Interviewer: How does a small helical protein grip a site where greasy side chains and prolines lie among charged groups and exposed backbone? That is the problem posed by thiopurine S-methyltransferase from Pseudomonas aeruginosa.

The target sequence is: MQADFWHARWANNQIGFHLDEINPYLMRHLSRLRLQAGEQILVPLCGKTLDLAWLAAQGLEVLGVELSEKAVSDFFEEHDLRPEIDQLDGFRRYRVAGITLLQGDFFALQAEHLAQCRAFYDRAALIALPPEMRERYAGHLQAVLPTRSLGLLVTIDYPQAEMAGPPFAVPDEEVRGYYAGGWRIEELERGDVLGVNWKFLERGVSWLDEAVYLLERG

The starting minibinder, of 66 residues, is: GEEELKEAVEEAMEAIEEAVEDGESRKTLLELEDDLHEAFDKYYAVASEQALINMGFLIYKVLMSF

This is the structural model for those sequences.
Amino acid sequence: MQADFWHARWANNQIGFHLDEINPYLMRHLSRLRLQAGEQILVPLCGKTLDLAWLAAQGLEVLGVELSEKAVSDFFEEHDLRPEIDQLDGFRRYRVAGITLLQGDFFALQAEHLAQCRAFYDRAALIALPPEMRERYAGHLQAVLPTRSLGLLVTIDYPQAEMAGPPFAVPDEEVRGYYAGGWRIEELERGDVLGVNWKFLERGVSWLDEAVYLLERG
Amino acid sequence: GEEELKEAVEEAMEAIEEAVEDGESRKTLLELEDDLHEAFDKYYAVASEQALINMGFLIYKVLMSF
């Protein structure tokens, strides 16, 4: 049902996205999360990413969390959607077409909000945070997700002295430091992406890696 | 004070959002990004951890828009 809704809108160009606008790591690795149709995936700090609509088109129940009311309202306006709006604890909740956006503070999430969640996709949360805050973020995510949850984490790494964040460099050893205490960690891919990143090239950054991790909550 | 530094970060974000919407050049966008980073560095020196987490998330959302 929800997948058909999104497919129809995509076919009619009503969503305003194409496959080349969806994160290629998400498309390549979604199957590693072993999600069945109707299962729920968490997207922390989702903004108005087109990945949300793409995930819903795969038949998933998408739960996004976003602090910015403007980003949430822009998402629905840009997709020409009219969500049902109510309150859920510390969040304003928007629901339509297999997507639920919780507008509020990520740290207000509780385990009861995620009781049916099977996975997460973090492309924009961890690398948005200065170093001293990443452990708190990773710890909260672990505290609220069910055991055996799977996650995709996308990170970047580059010489932090050559360019200010956000986005921040998060090296492999830091990822392992934040997650090894409660997650099994598998690096799915890592690649040199400097040549295709115009901002990093213009800044004179000497190298830039992107990495994708599969995480399994113990 | 802290409120003035927070407002400077917010104004820098708005300038970027307007420049993206207006289709400004990459050079202009990078100059505005420098302004944002400078404003954030000043705010970072005085703001609480909670405020910095929230602001960091907002800043990255703006920087992902281009």
């Amino acid at each position: 049902m929800q997948a058909d809704f999104w497919h129809a809108r995509w076919a009619n160009n009503q969503i305003g996205f194409h496959l080349d606008e969806i994160n290629p790591y998400l498309m390549r690795h979604l199957s590693r999360l072993r999600l069945q149709a109707g299962e729920q995936i968490l997207v922390p700090l989702c903004g108005k990413t087109l990945d949300l609509a793409w995930l819903a088109a795969q038949g998933l129940e998408v739960l996004g969390v976003e602090l910015s009311e403007k980003a949430v309202s822009d998402f629905f306006e840009e997709h020409d959607l009219r969500p049902e709006i109510d309150q859920l604890d510390g969040f304003r909740r928007y629901r339509v077409a297999g997507i639920t956006l919780l507008q509020g503070d990520f740290f207000a999430l509780q385990a009861e909000h995620l009781a049916q969640c099977r996975a997460f996709y973090d492309r924009a949360a961890l690398i948005a945070l200065p170093p001293e805050m990443r452990e708190r973020y990773a710890g909260h995510l672990q505290a609220v997700l069910p055991t055996r949850s799977l996650g995709l984490l996308v990170t970047i790494d580059y010489p932090q002295a050559e360019m200010a964040g956000p986005p921040f460099a998060v090296p492999d050893e830091e990822v392992r430091g934040y997650y090894a205490g409660g997650w099994r960690i598998e690096e799915l891919e890592r690649g040199d992406v400097l040549g295709v990143n115009w901002k990093f090239l213009e800044r004179g950054v000497s190298w830039l890696d992107e990495a994708v991790y599969l995480l399994e909550r113990g | 004070g802290e409120e003035e530094l927070k407002e400077a970060v917010e104004e820098a974000m708005e300038a970027i959002e307007e420049a993206v919407e207006d289709g400004e050049s990459r050079k202009t966008l990078l100059e505005l990004e420098d302004d944002l980073h400078e404003a954030f560095d000043k705010y970072y020196a005085v703001a609480s951890e909670q405020a910095l987490i929230n602001m960091g998330f907002l800043i990255y959302k703006v920087l992902m828009s281009f």

Designer: It has to cover the nonpolar surface without leaving polar groups buried and unpartnered. This binder lays its third helix across the site, with its second alongside. All the structures and outcomes we discuss are model predictions, and none is an experimental measurement.

Interviewer: Each design builds on the best so far, which we call the template. The first changes Lys61 to Gln in helix 3. The lysine forms a salt bridge with target Glu66, touches Gly47 and hydrogen bonds to the Leu45 backbone. What happens?

Designer: It is a better predicted binder and becomes the template. Gln61 keeps the backbone bond without the salt bridge, and binder Met64 gains contact with target Arg123. A neutral donor may cost less to remove from water here than a charged one.

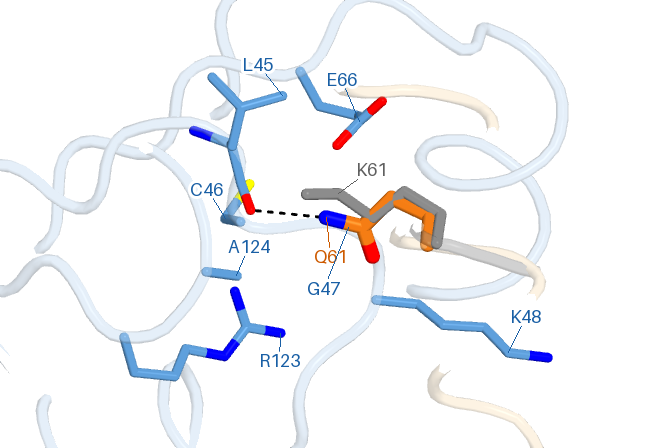
Lys61 to Gln near target Leu45, Gly47 and Glu66, with the old side chain gray, the new one orange and target residues blue. Only one of the repeated predictions is pictured each time, with dashes for its possible hydrogen bonds; some don't hold up in repeat predictions, and the text doesn't count them.

Interviewer: Leu52, also in helix 3, rests against target Met133. What about Leu52 to Trp?

Designer: That is a predicted loss. The ring reaches target Pro130 as well as Met133, but binder His37 loses its contacts with target Ala164 and Gly165. The bulk may shift how the neighbouring helix sits.

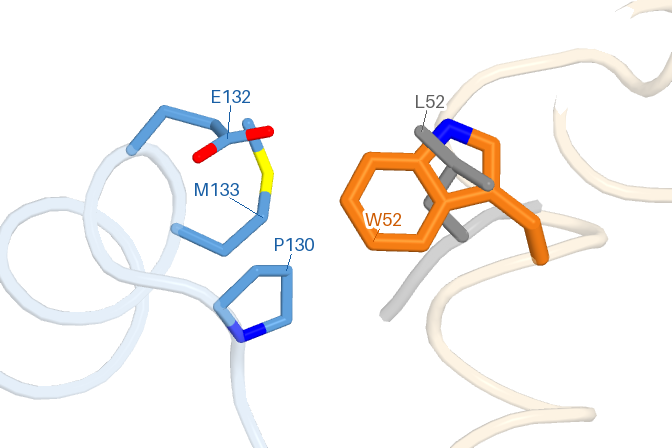
Leu52 to Trp beside target Pro130, Glu132 and Met133.

Interviewer: Next come Gln50 to Thr, Phe57 to Trp and Gln61 to Lys. On the target, Gln50 hydrogen bonds to Asp105, Phe57 sits among Leu45, Ala125, Ala128 and Leu129, and Gln61 bonds to the Leu45 backbone.

Designer: Together they give a slight predicted loss. Thr50 bonds to target Arg136 instead, and Lys61 restores the salt bridge. Trp57 reaches target Phe106 and Tyr137 and bonds to the Ala125 backbone, but leaves Ala128. Undoing the earlier gain at 61 could account for this, though the changes are not separated.

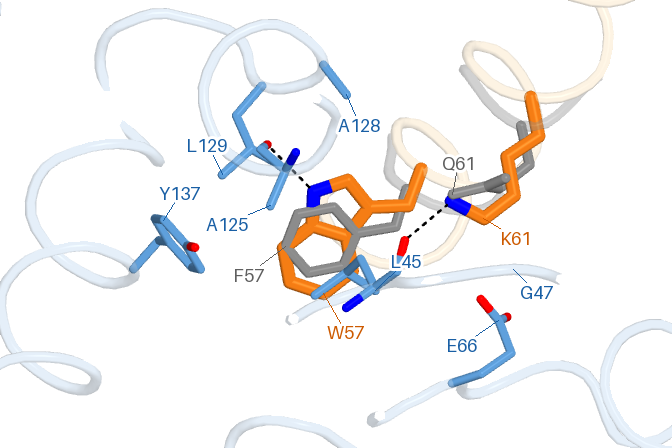
Phe57 to Trp and Gln61 to Lys among target Leu45, Glu66, Ala125, Leu129 and Tyr137.

Interviewer: And Leu58 to Phe, where the helix 3 leucine lies against target Leu67 and Ser68?

Designer: It is a poorer predicted binder. Phenylalanine touches the same residues, so the contacts do not explain the difference.

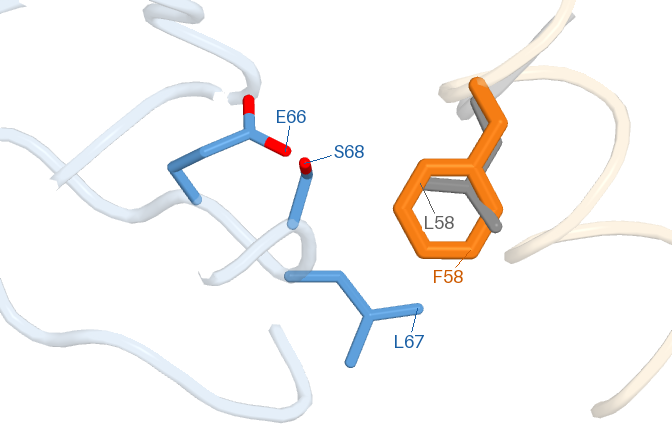
Leu58 to Phe next to target Leu67 and Ser68.

Interviewer: Near the end of that helix, Met64 touches target Arg123 and Ala124. How does Met64 to Val fare?

Designer: It is predicted to be tolerated, with no gain, so the template keeps methionine. Valine makes no lasting target contact, suggesting that this packing contributes little.

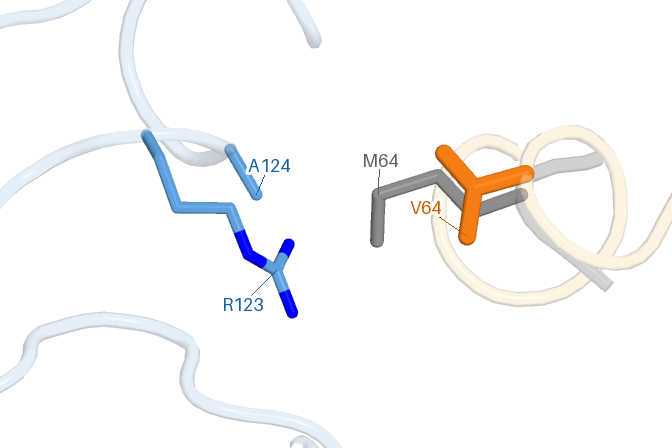
Met64 to Val near target Arg123 and Ala124.

Interviewer: Over in helix 2, Phe40 leans on target Pro130. What does Phe40 to Val do?

Designer: The change is predicted to be damaging. Valine falls short of the target, binder Tyr44 also comes off that proline, and binder His37 loses contacts. The large ring probably helps position its neighbours as well as covering the proline.

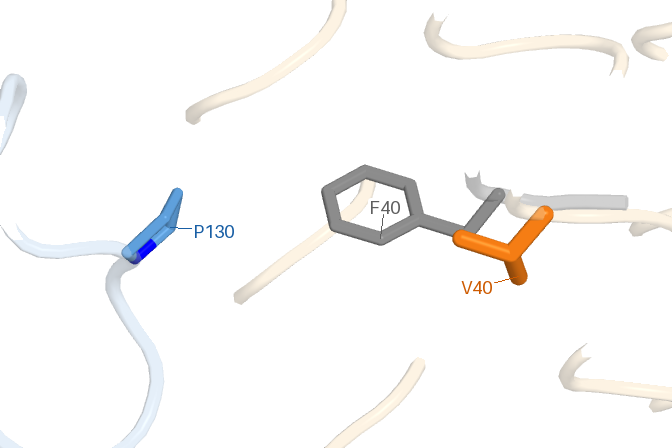
Phe40 to Val beside target Pro130.

Interviewer: Now take His37 to Thr, Phe57 to Ala and Ile59 to Leu. His37, in helix 2, touches target Ala164 and bonds to the Gly165 backbone. Phe57 occupies its nonpolar pocket, and Ile59 meets target Pro166.

Designer: This design is a poorer predicted binder. Thr37 has no steady partner, Ala57 retains only target Leu45, and Leu59 still meets the proline. Emptying the pocket is a plausible cause, but this design cannot assign the blame.

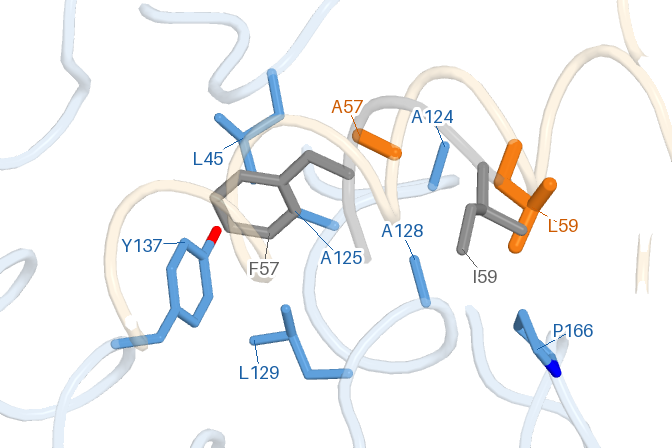
Phe57 to Ala and Ile59 to Leu with target Leu45, Ala125, Ala128, Leu129 and Pro166.

Interviewer: Arg26, early in helix 2, lies against target Trp198. What about Arg26 to Pro?

Designer: Predicted binding is about the same, and the template stands. Proline still touches that tryptophan. Although it often disrupts helices, it is easier to accommodate near their start, which may apply here.

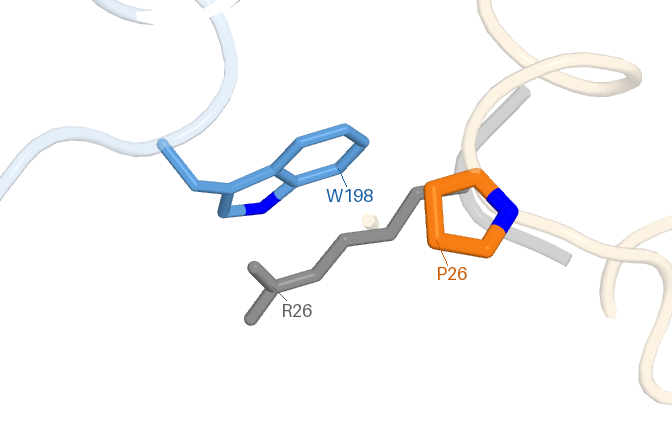
Arg26 to Pro against target Trp198.

Interviewer: What of His37 to Ser alone, given the histidine's contacts with the target loop at Ala164 and Gly165?

Designer: It is predicted to be tolerated, though it is not carried forward. Serine lets go of the loop, while the backbone of binder Phe66 gains a bond to target Lys199. The histidine seems dispensable, which strengthens the suspicion against Ala57 in the earlier combination.

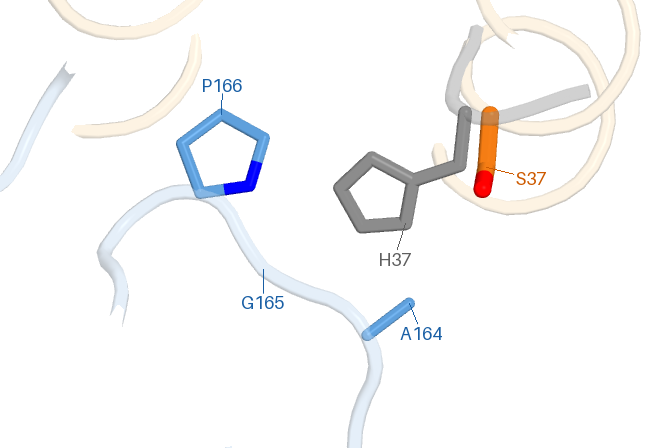
His37 to Ser by target Ala164, Gly165 and Pro166.

Interviewer: Another design combines Asp34 to Trp and Tyr44 to His in helix 2 with Leu63 to Trp in helix 3. Asp34 pairs with target Arg203, and Tyr44 touches target Pro130 and bonds to Glu132. Leu63 touches target Pro166, with a backbone bond to Lys199.

Designer: That is a predicted gain, and all three enter the template. Trp34 packs against the arginine in place of the salt bridge, and His44 keeps the tyrosine's partners. Trp63 retains the backbone bond and spreads over target Met163, Pro167, Lys199 and Phe200. That broader nonpolar cover may help, but no change is isolated here.

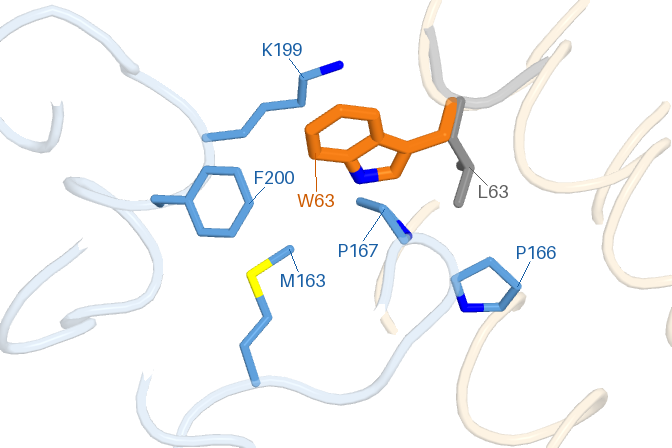
Leu63 to Trp among target Met163, Pro166, Pro167, Lys199 and Phe200.

Interviewer: Suppose Trp34 to Asp follows, taking the ring off target Arg203?

Designer: There is no appreciable predicted change, so Trp34 stays. The salt bridge returns, as do the contacts of binder Leu30 with that arginine. Either arrangement seems to serve, so the preceding gain probably comes from position 44, 63 or both.

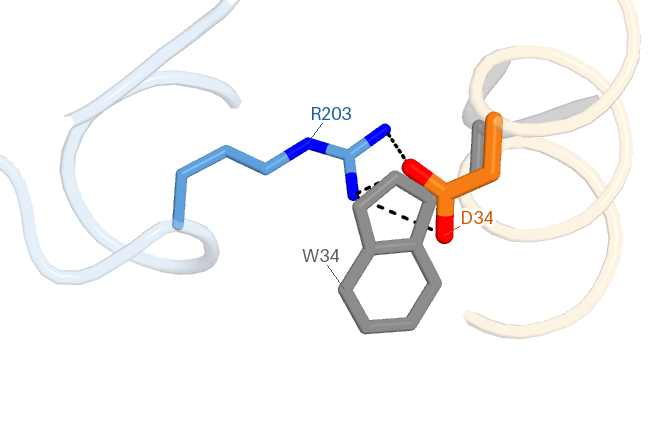
Trp34 to Asp beside target Arg203.

Interviewer: How about Phe57 to Met, where the ring contacts target Leu45, Ala125, Ala128 and Leu129?

Designer: A predicted loss results. Of those partners, methionine keeps only Leu45. Being nonpolar is apparently not enough, and a broad, rigid ring probably fills this pocket better than a flexible chain.

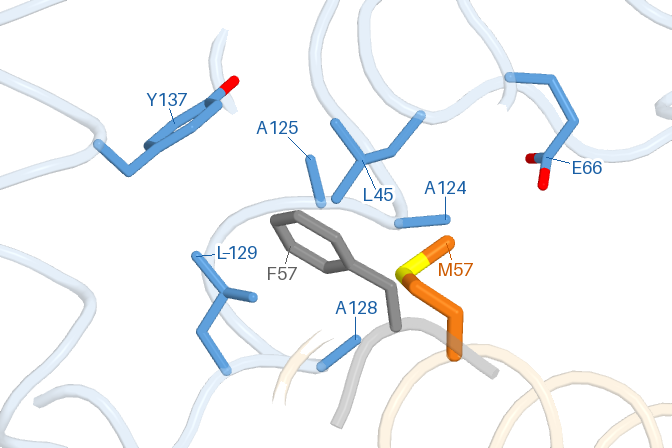
Phe57 to Met among target Leu45, Ala125, Ala128 and Leu129.

Interviewer: Consider Ile53 to Phe, Tyr60 to Phe and Gln61 to Met, all in helix 3. Ile53 touches target Phe107, Leu129, Met133 and Arg136, while Tyr60 touches target Ala124, Ile127, Ala128 and Pro167. Gln61 meets target Gly47 and bonds to the Leu45 backbone.

Designer: The combination is predicted to be damaging. Phe53 extends to target Leu45, Phe106 and Tyr137, and Phe60 keeps the same partners. Met61 loses the glutamine's bond and instead meets target Trp6, Arg9 and Trp10, as the target's N-terminal segment comes against the binder. The missing donor or crowding at 53 could be responsible.

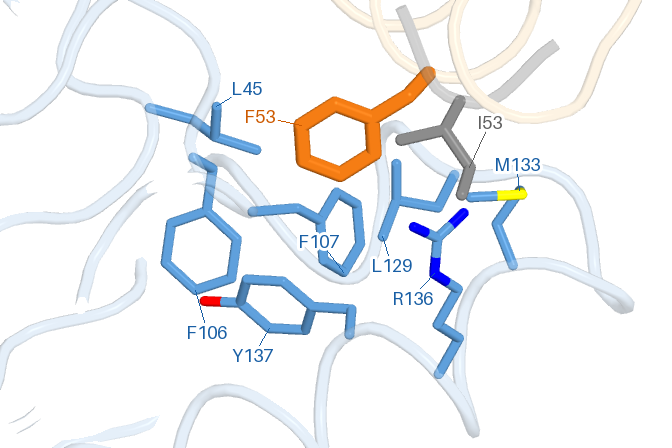
Ile53 to Phe among target Phe106, Phe107, Leu129, Met133 and Tyr137.

Interviewer: What about Leu5 to Ala, Trp34 to Asp and Trp63 to Leu? Leu5, in helix 1, has no regular target contact. Trp34 lies on target Arg203, and Trp63 covers the patch around target Pro167 and Phe200.

Designer: This is a poorer predicted binder. Ala5 stays off the target, Asp34 regains its salt bridge, and Leu63 retreats to target Pro166 while keeping its backbone bond. Since Asp34 alone is tolerated, suspicion falls on Leu63, although Ala5 might weaken the binder's own fold.

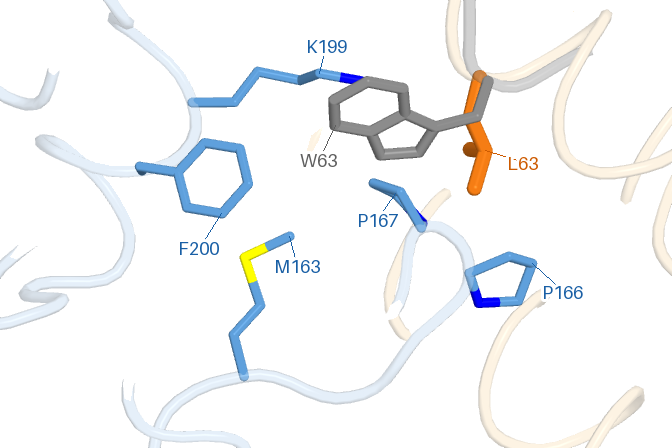
Trp63 to Leu near target Pro166, Pro167, Lys199 and Phe200.

Interviewer: Gly56, midway along helix 3, only grazes target Ala128 and Pro166. What does Gly56 to Leu do?

Designer: It brings a large predicted gain and joins the template. Leucine contacts target Leu129, Pro130 and Pro166, bridging two loops, while binder Gln50 and Asn54 gain hydrogen bonds to target Asp105. It probably fills a nonpolar gap, and it may also steady the helix, since glycine is a poor helix former.

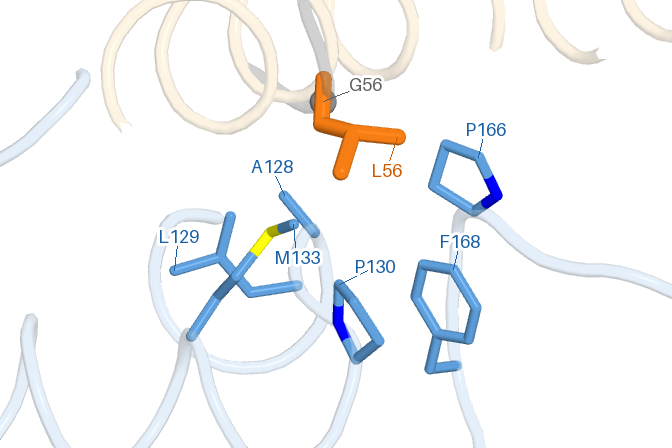
Gly56 to Leu among target Ala128, Leu129, Pro130 and Pro166.

Interviewer: Trp63 now touches target Pro167, Lys199 and Phe200. What happens with Trp63 to Met?

Designer: It is predicted to be tolerated, and the template keeps tryptophan. Methionine holds only the backbone bond to target Lys199, while binder Leu30 and Glu33 pick up contacts with that lysine. Those may compensate, so the ring appears optional, at least with Leu56 in the binder.

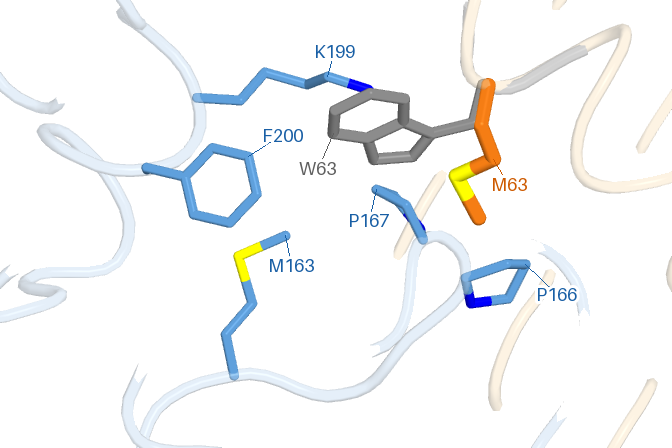
Trp63 to Met beside target Pro167, Lys199 and Phe200.

Interviewer: And Ile53 to Phe, Asn54 to Leu and Met64 to Gln together? Ile53 sits against target Phe107, Leu129 and Met133. Asn54 touches target Leu67 and bonds to Asp105, and Met64 meets target Ala124.

Designer: They produce a predicted loss. Phe53 adds target Arg136, Leu54 keeps the packing but cannot make the hydrogen bond, and Gln64 hardly reaches the target. Binder Leu56 also loses target Leu129. Crowding by the ring or the missing bond could explain it, but neither is tested alone.

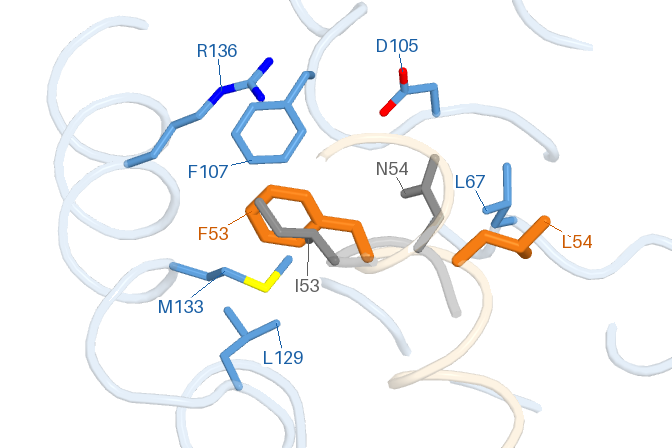
Ile53 to Phe and Asn54 to Leu with target Leu67, Asp105, Phe107, Leu129 and Met133.

Interviewer: Which design is best overall?

Designer: The one carrying Lys61 to Gln, Asp34 to Trp, Tyr44 to His, Leu63 to Trp and Gly56 to Leu. It is a far better predicted binder than the start, and its interface is modelled with confidence.

Its sequence is: GEEELKEAVEEAMEAIEEAVEDGESRKTLLELEWDLHEAFDKYHAVASEQALINMLFLIYQVWMSF

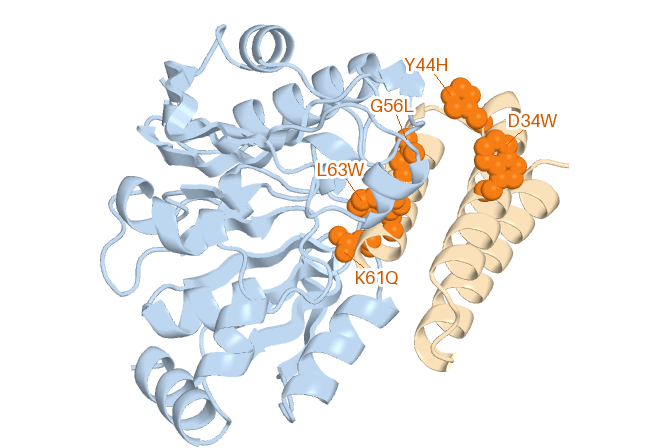
The whole final complex, with the target pale blue, the binder pale orange and side chains that differ from the start as orange spheres.

Interviewer: So what does this target want from a binder?

Designer: The predictions favor a closely fitted nonpolar face on helix 3. The clearest preferences are leucine at 56, spanning target Leu129, Pro130 and Pro166, and an aromatic ring at 57, in the pocket by target Leu45 and Ala125. Binder Ile53 and Tyr60 flank them, though neither is changed alone.

Around that core, they favor a neutral hydrogen bond donor at 61 for the target backbone, and the best design has amides at 50 and 54 facing target Asp105. Tryptophan or methionine serves at 63, and phenylalanine at 40 seems to support the interface from helix 2. Binder positions 26, 34, 37 and 64 each accept a quite different side chain.

The predictions argue against shrinking the rings at 40 and 57, leaving glycine at 56, or keeping lysine at 61. They also disfavor extra aromatic bulk at 52 and 58, and possibly at 53, where aliphatic side chains already seem to fit.